# A nanobody on the helix and sheet edge of an acylphosphatase

The surface this nanobody covered on an acylphosphatase from Nitrospirota had two parts: a helix lined with charged and polar side chains, and a neighbouring strand offering greasier ones. No measurements lie behind the structures or outcomes described here; all are computed predictions.

Target sequence: MPQIESIHIYVSGKVQGVGYRDFTQRRAADLQLKGYARNLADGRVEIEVEGERAKIEELVQSLRQGPPRSKVTAVDISWGPSSNRFHAFSIRS

Starting nanobody: QVQLVETGGGLVQPGGSLKLSCAASGSVSSISGMGWYRQAPGKQRELVATMSRLGNINSEDSVKGRFTISRDNAKNTVYLQMNSLKPEDTAVYYCNAFVFGSSLKSYWGQGTQVTVSS

Modelled complex:
Amino acid sequence: MPQIESIHIYVSGKVQGVGYRDFTQRRAADLQLKGYARNLADGRVEIEVEGERAKIEELVQSLRQGPPRSKVTAVDISWGPSSNRFHAFSIRS
Amino acid sequence: QVQLVETGGGLVQPGGSLKLSCAASGSVSSISGMGWYRQAPGKQRELVATMSRLGNINSEDSVKGRFTISRDNAKNTVYLQMNSLKPEDTAVYYCNAFVFGSSLKSYWGQGTQVTVSS
Repeated sequence: MPQIESIHIYVSGKVQGVGYRDFTQRRAADLQLKGYARNLADGRVEIEVEGERAKIEELVQSLRQGPPRSKVTAVDISWGPSSNRFHAFSIRS
Repeated sequence: QVQLVETGGGLVQPGGSLKLSCAASGSVSSISGMGWYRQAPGKQRELVATMSRLGNINSEDSVKGRFTISRDNAKNTVYLQMNSLKPEDTAVYYCNAFVFGSSLKSYWGQGTQVTVSS
């Protein structure tokens, strides 16, 4: 059975005000991943996501590209223990 | 560690074609995806096309239909077939590999110059 993993992701660049969180939510839903995306005060987007490792890898590859109006300069990740507490992928403020 | 070697750059006329190759060596089994970025003078590096281990392709809109990314897994090599080249495609093209470990690590090649001019 595939094991559920959890990852914390920070995305830097021109990533706020360009539809980045909506882009992330749509892609995560297509990949059956759960978690959240939110804008940080320092201009980054924070994403926490749980799911199958292979699906998380696909999400991160999409995050490196981002939506058309974005310019992604860095994607930083940190793995953590799965809490299995998310029931959907949401956008937070 | 992962080492990347690009080949195939050069000078070409508008409308021409080039095929870039990038061979990976070292810890290649850990690579989660490979692809191509480019940097034109005075501009930031931008994604051209990438391919994940599962074969998912992401590419910049301006190159769709003209550039094709492919791979040979036995040789740990990705290719970029560039057709219908335009002067605005002039840039240094960099191979990239990324690795999912405890952190995301990116490895870059030295770059290969592509120049499109008449």

Residues are numbered sequentially along each chain, not by an antibody scheme. At the start, the binder's CDR2 loop faced target Glu57 and Glu58, and its framework touched target Arg64 and Gln65. CDR3 reached across the helix to target Val75, Ile77 and Trp79. A script made each variant from the incumbent, the best design so far.

## Ser32Arg and Leu54Met

This variant was inferior by the score. Binder Ser32 had grazed target Glu57 and Gln61, while Leu54 rested on target Glu58. The longer side chains may have been hard to accommodate, but no reliable pose emerged to show it.

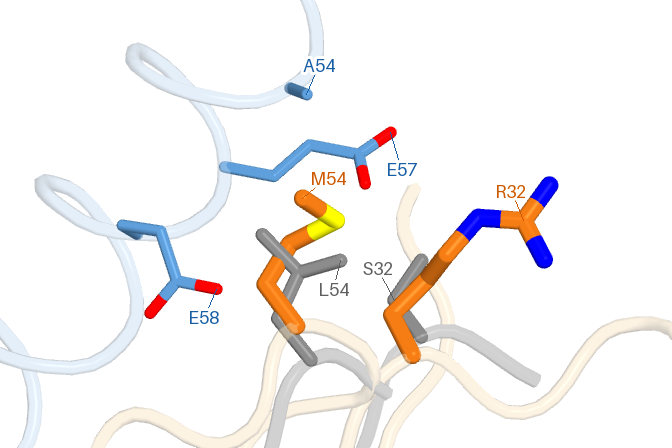
Ser32Arg and Leu54Met near target Ala54, Glu57 and Glu58, with old side chains gray, new ones orange and target residues blue. Only one of the repeated predictions is pictured each time, with dashes for its possible hydrogen bonds; the text counts only contacts that most of the models share.

## Asn58Gln and Phe98Glu

The pair underperformed in silico. Binder Asn58 had lain against target Gln65, and Phe98 against target Gln61 and Arg64. Glutamate could pair with an arginine but lacks a ring's broad packing surface. The placement was too uncertain to assess that trade.

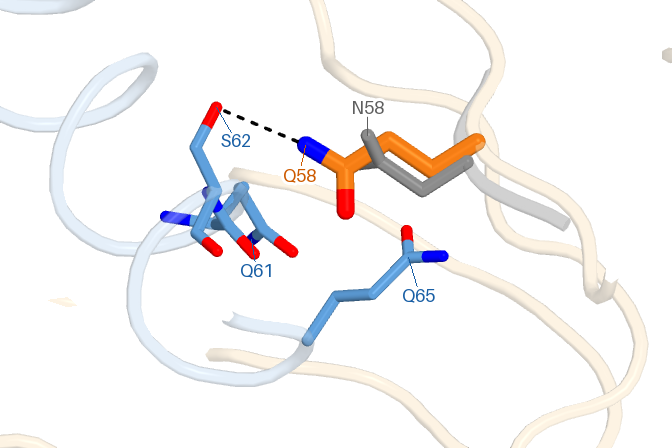
Asn58Gln beside target Gln61, Ser62 and Gln65.

## Ser52His and Arg53Gly

These mutations were predicted to be harmful together. They replaced two binder residues that engaged the helix's acids: Ser52, hydrogen-bonded to target Glu58, and Arg53, salt-bridged to target Glu57. The variant could not be placed with confidence.

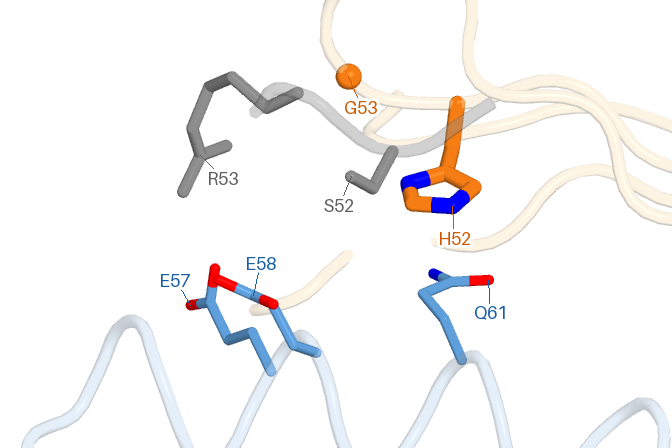
Ser52His and Arg53Gly near target Glu57, Glu58 and Gln61.

## Arg53Ile and Leu104Phe

This combination also scored as inferior. Isoleucine could not keep the salt bridge to target Glu57, and phenylalanine added bulk where binder Leu104 had nestled against target Val75 and Ile77. Without a dependable pose, neither could be singled out.

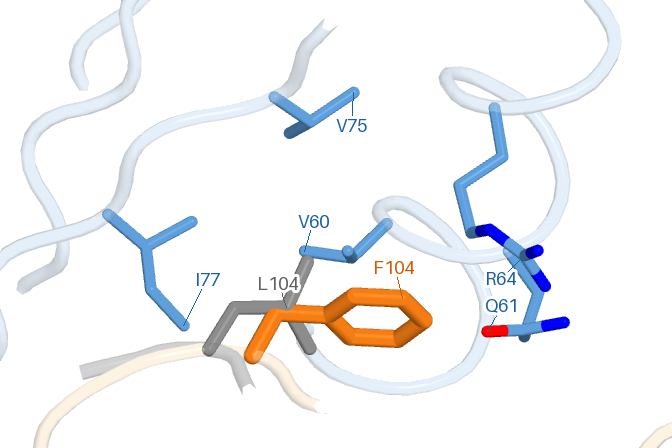
Leu104Phe among target Val60, Gln61, Arg64, Val75 and Ile77.

## Ser32Asn and Ser52His

The variant was predicted to be damaging. Both binder serines grew larger, one near target Glu57 and Gln61, the other bonded to target Glu58. Crowding was plausible, though the binding mode was again unresolved.

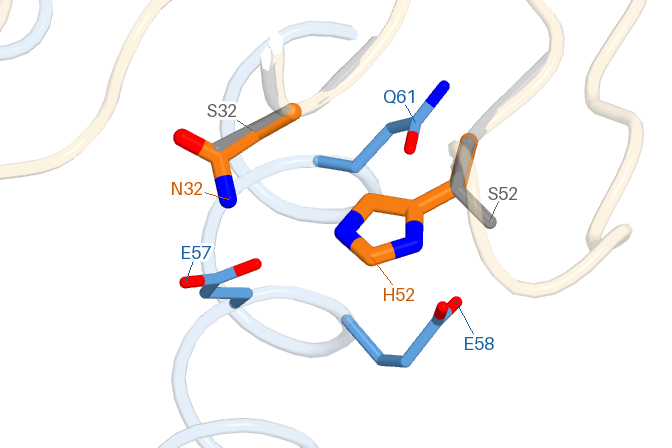
Ser32Asn and Ser52His, laid onto the earlier design's pose, near target Glu57, Glu58 and Gln61.

## Ser106Asp

Ser106Asp outperformed the starting design in silico and became the incumbent. The binder's serine had only brushed target Arg64, whereas aspartate formed a salt bridge with it. Placing a negative charge beside that arginine probably explained the gain. Binder Asn56 also gained packing on target Glu58.

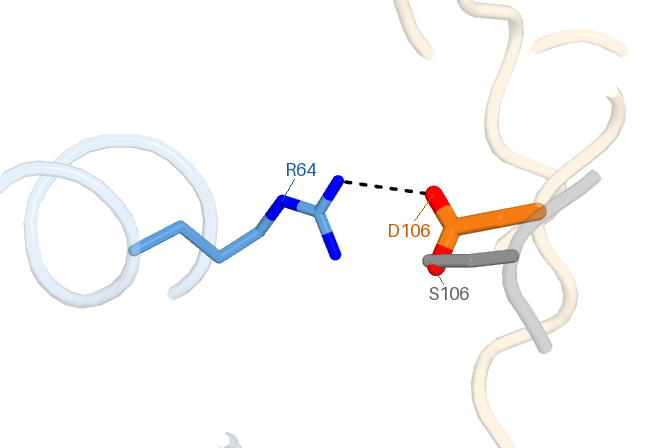
Ser106Asp beside target Arg64.

## Ser103Asp

This mutation was far superior by the score and was carried forward with Asp106. Binder Ser103 had skimmed target Ile77, yet the aspartate made no lasting target contact.

Elsewhere, binder Ser32 settled onto target Glu57, Leu47 onto target Arg64, and Phe98 shifted from target Gln61 to Ile77. Binder Phe100 lost its backbone bond to target Arg53 and its packing on target Val60. An effect on CDR3's shape is possible, but the contacts did not explain so large a gain.

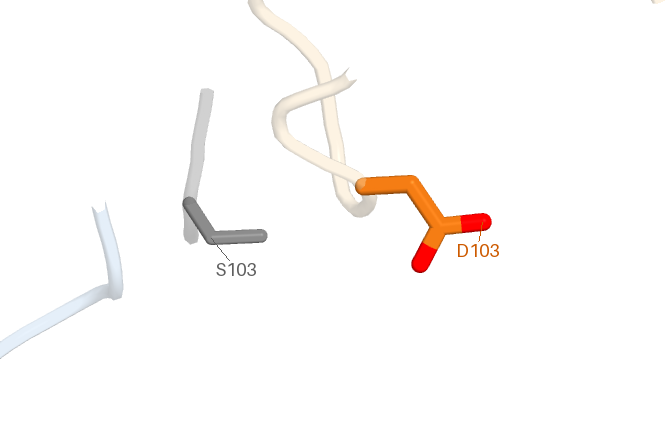
Ser103Asp, with the old binder laid onto the new pose and no target residue close enough to draw.

## Asn58Gln and Ser102Asn

The variant underperformed the incumbent in silico. Binder position 58 went from packing on target Gln65 to glancing contacts, and position 102 lost its backbone hydrogen bond to target Trp79. Binder Ser59 also lost its bond to target Gln65. New contacts with target Gln61 and Arg53 apparently did not compensate.

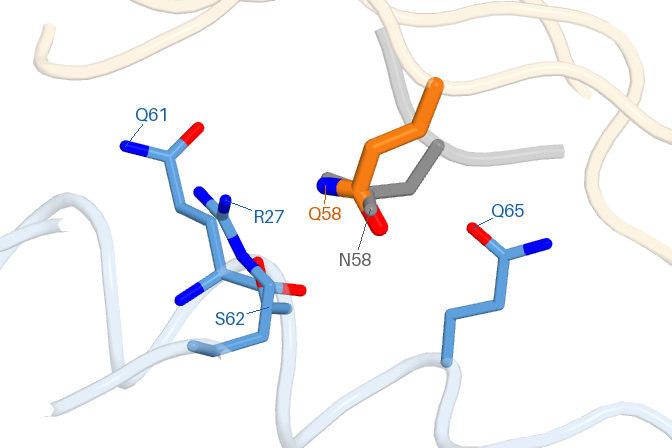
Asn58Gln near target Arg27, Gln61, Ser62 and Gln65.

## Ser32Asn

Ser32Asn was predicted to be strongly harmful. The binder's serine had packed against target Glu57, and asparagine hydrogen-bonded to it, seemingly a good exchange. However, binder Leu47, Phe98 and Phe100 lost packing on target Arg64, Ile77 and Arg53, respectively, while both rings found other contacts. That rearrangement may have been costly, though it did not clearly account for the size of the drop.

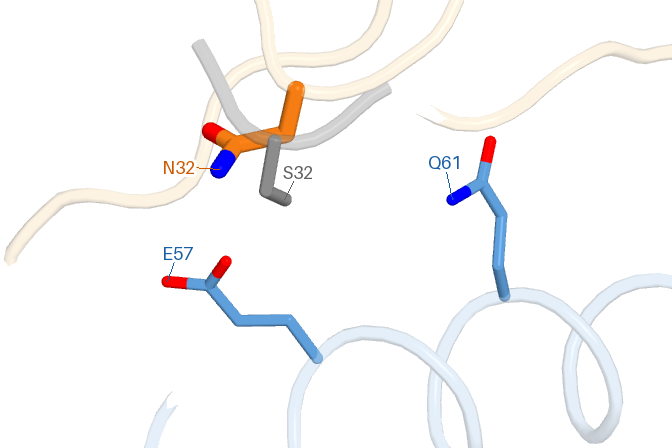
Ser32Asn beside target Glu57 and Gln61.

## Gly33Ala

This variant was inferior by the score. The added methyl turned a faint contact with target Gln61 into real packing, but binder Leu47 left target Arg64 and Ser102 lost its backbone bond to target Trp79. Even this small addition may have nudged the nanobody out of place.

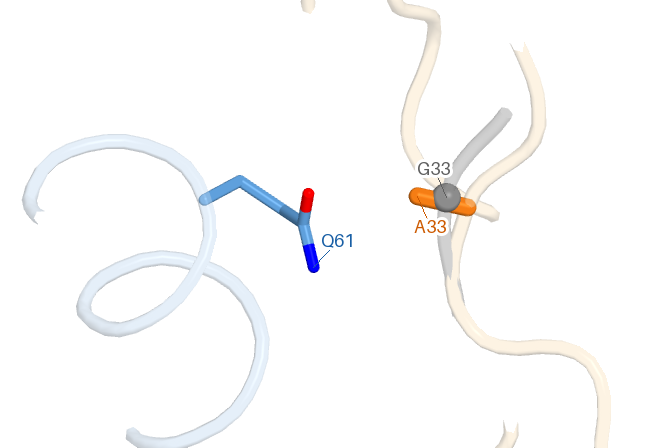
Gly33Ala beside target Gln61.

## Asn56Tyr and Asn58Gln

Together, these were predicted to be damaging. Binder position 56 exchanged a hydrogen bond to target Glu58 for packing on target Arg27, while position 58 stayed against target Gln65. Binder Leu54 gained contacts with target Lys55 and Glu58, but Leu47, Ser59 and Phe98 each lost one, suggesting a shifted grip.

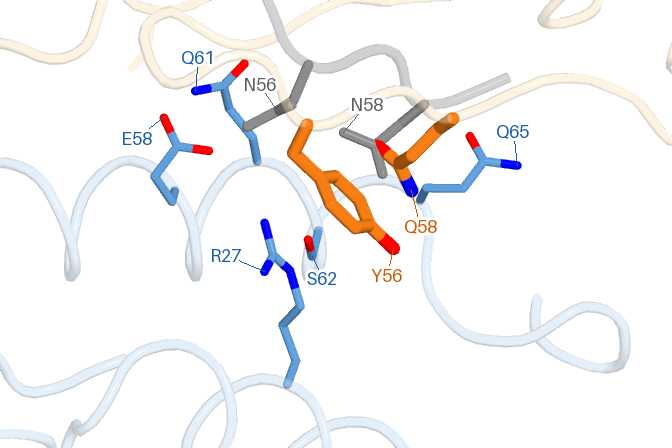
Asn56Tyr and Asn58Gln near target Arg27, Glu58, Gln61, Ser62 and Gln65.

## Asn58Gln

Alone, Asn58Gln was predicted to be harmless, and the incumbent stayed. The longer amide kept target Gln65 and also reached Gln61, which gained hydrogen bonds from binder Thr50 and Asn56. These additions brought no clear benefit, but the result suggested that Gln58 alone had not caused the earlier paired losses.

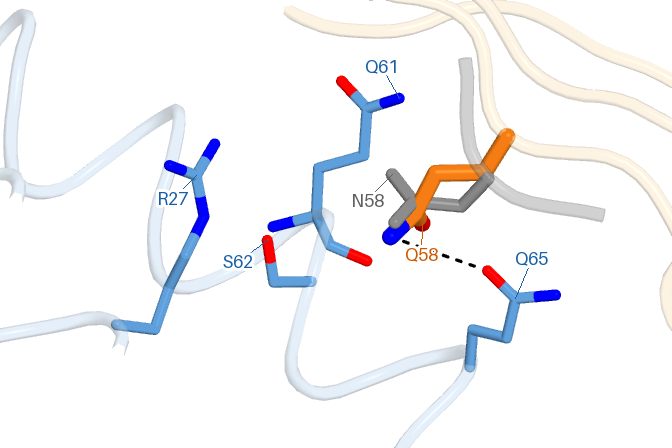
Asn58Gln near target Arg27, Gln61, Ser62 and Gln65.

## Phe100Val

Phe100Val underperformed in silico. The binder's ring had packed against target Ile7, Arg53, Ile56, Glu57 and Trp79. Valine no longer reached the two isoleucines, and in this setting the lost hydrophobic contact probably mattered. Binder Gln44 picked up a contact with target Thr73.

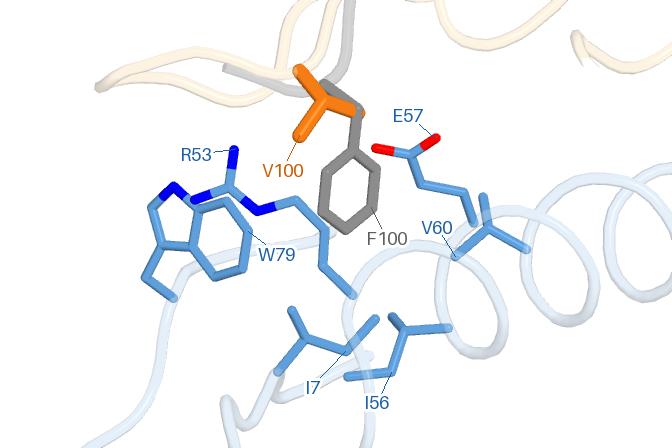
Phe100Val among target Ile7, Arg53, Ile56, Glu57, Val60 and Trp79.

## Asn56Tyr and Phe100Val

This pair was superior by the score and became the incumbent. Binder Tyr56 gave up asparagine's bond to target Glu58 and lay against target Arg27, a good partner for an aromatic ring. Binder Val100 packed on target Glu57 and Val60, with a backbone bond to target Arg53.

Binder Leu54 gained target Ala54 and Lys55, and Ser32 bonded to target Gln61, while framework residues Leu47 and Ser59 let go of target Arg64 and Gln65. Valine alone had lowered the score, so tyrosine helped in its presence. Perhaps the smaller residue permitted a pose that suited Tyr56.

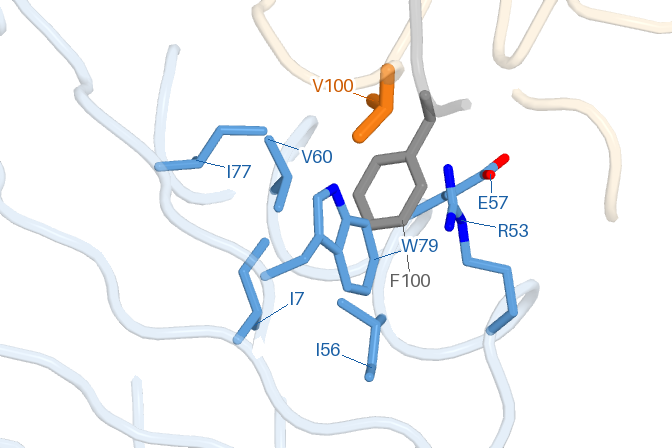
Phe100Val among target Ile7, Arg53, Ile56, Glu57, Val60, Ile77 and Trp79.

## Ser32Asn on the Tyr56 and Val100 background

This time the mutation was predicted to be tolerated, though it was not kept. Asparagine preserved serine's hydrogen bond and packing with target Glu57 but lost the backbone bond to target Gln61. Binder Leu54 and Val100 each shed a contact too. The contrast with the earlier large penalty suggested that position 32's preferences depended on the surrounding interface.

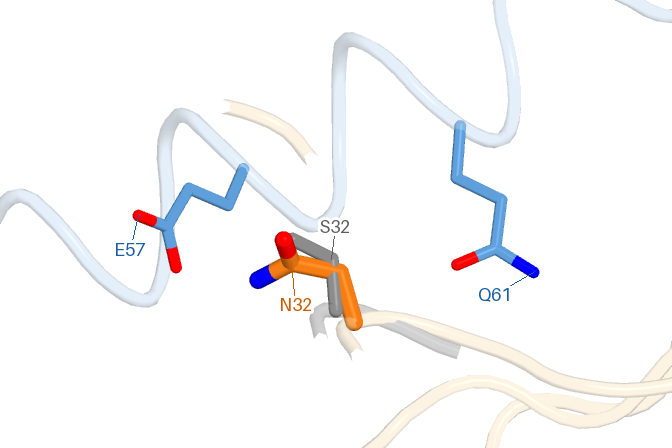
Ser32Asn beside target Glu57 and Gln61.

## Arg53Tyr

Arg53Tyr was about level with the incumbent by the score and was not adopted. The binder lost its salt bridge to target Glu57, and tyrosine only grazed target Glu58. The bridge therefore seemed dispensable here, perhaps because binder Ser32 and Val100 also engaged Glu57.

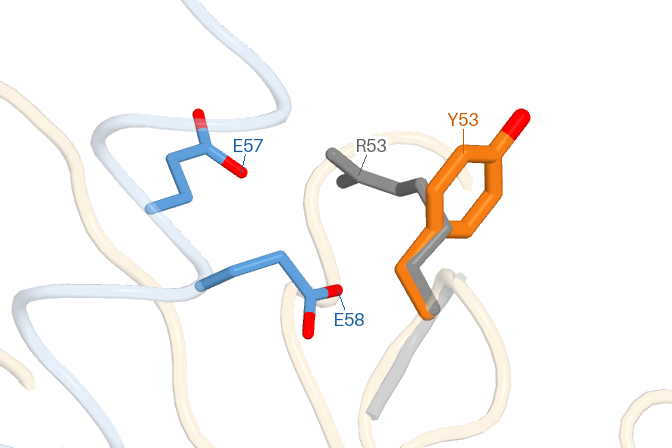
Arg53Tyr near target Glu57 and Glu58.

## Leu54Lys and Gly101Phe

The pair was predicted to be severely damaging. Binder Lys54 kept only packing on target Glu58, losing leucine's backbone bond there and its contacts with target Ala54 and Lys55. Binder Phe101 packed widely, on target Glu5, Arg53, Ile56, Glu57 and Trp79, but glycine's backbone bond to Trp79 disappeared.

Binder Ser32 and Val100 also lost backbone bonds. Charge repulsion near target Lys55 or loss of glycine's flexibility could have been responsible; the variant did not separate them.

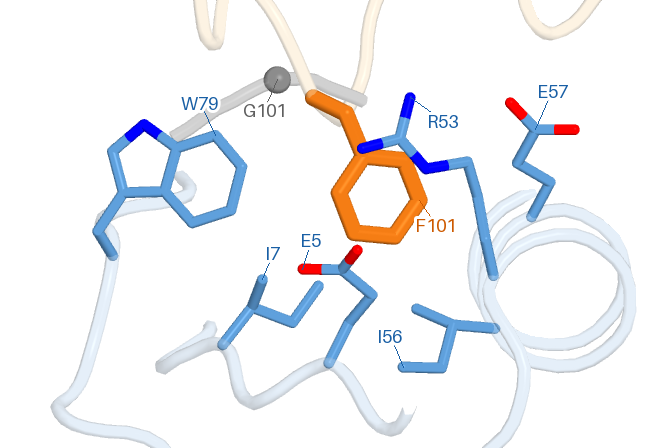
Gly101Phe, with the old binder laid onto the new pose, near target Glu5, Ile7, Arg53, Ile56, Glu57 and Trp79.

## What this target wants from a binder

The best design carried Asn56Tyr, Phe100Val, Ser103Asp and Ser106Asp. It was far superior to the start by the score, with a moderately confident predicted interface.

Best design: QVQLVETGGGLVQPGGSLKLSCAASGSVSSISGMGWYRQAPGKQRELVATMSRLGYINSEDSVKGRFTISRDNAKNTVYLQMNSLKPEDTAVYYCNAFVVGSDLKDYWGQGTQVTVSS

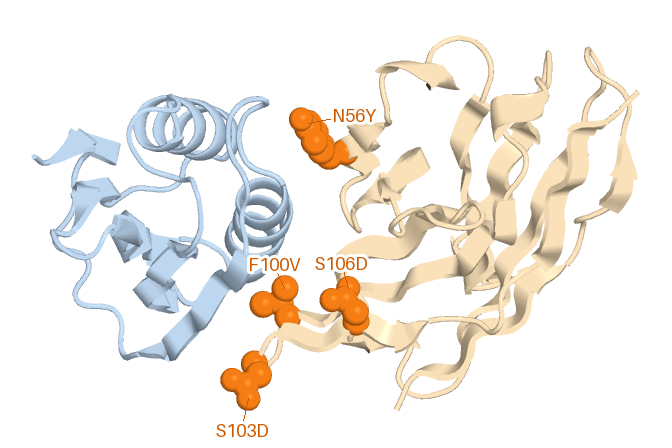
The whole final complex, with the target pale blue, the binder pale orange and side chains that differ from the start as orange spheres.

The predictions favored aspartates in the binder's CDR3: Asp106 opposite target Arg64, and Asp103, whose large benefit appeared indirect. They also favored an aromatic Tyr56 against target Arg27 when paired with a compact Val100.

Hydrophobic binder residues supplied much of the remaining modelled interface: Leu54 on target Ala54, Lys55 and Glu58, Phe98 on target Val60, Gln61 and Arg64, and Leu104 on target Val60, Val75 and Ile77. Small binder residues supplied hydrogen bonds: Ser32 to target Glu57, Ser52 to target Glu58, and Gly101 to target Trp79. Binder positions 53 and 58 each accepted a substitute.

The predictions argued against enlarging binder Gly33, shrinking Phe100 on its own, or accepting extra packing at the expense of backbone bonds to target Trp79. Changes at binder positions 52, 54, 98, 101, 102 and 104 scored poorly only in pairs, so their individual needs remained uncertain.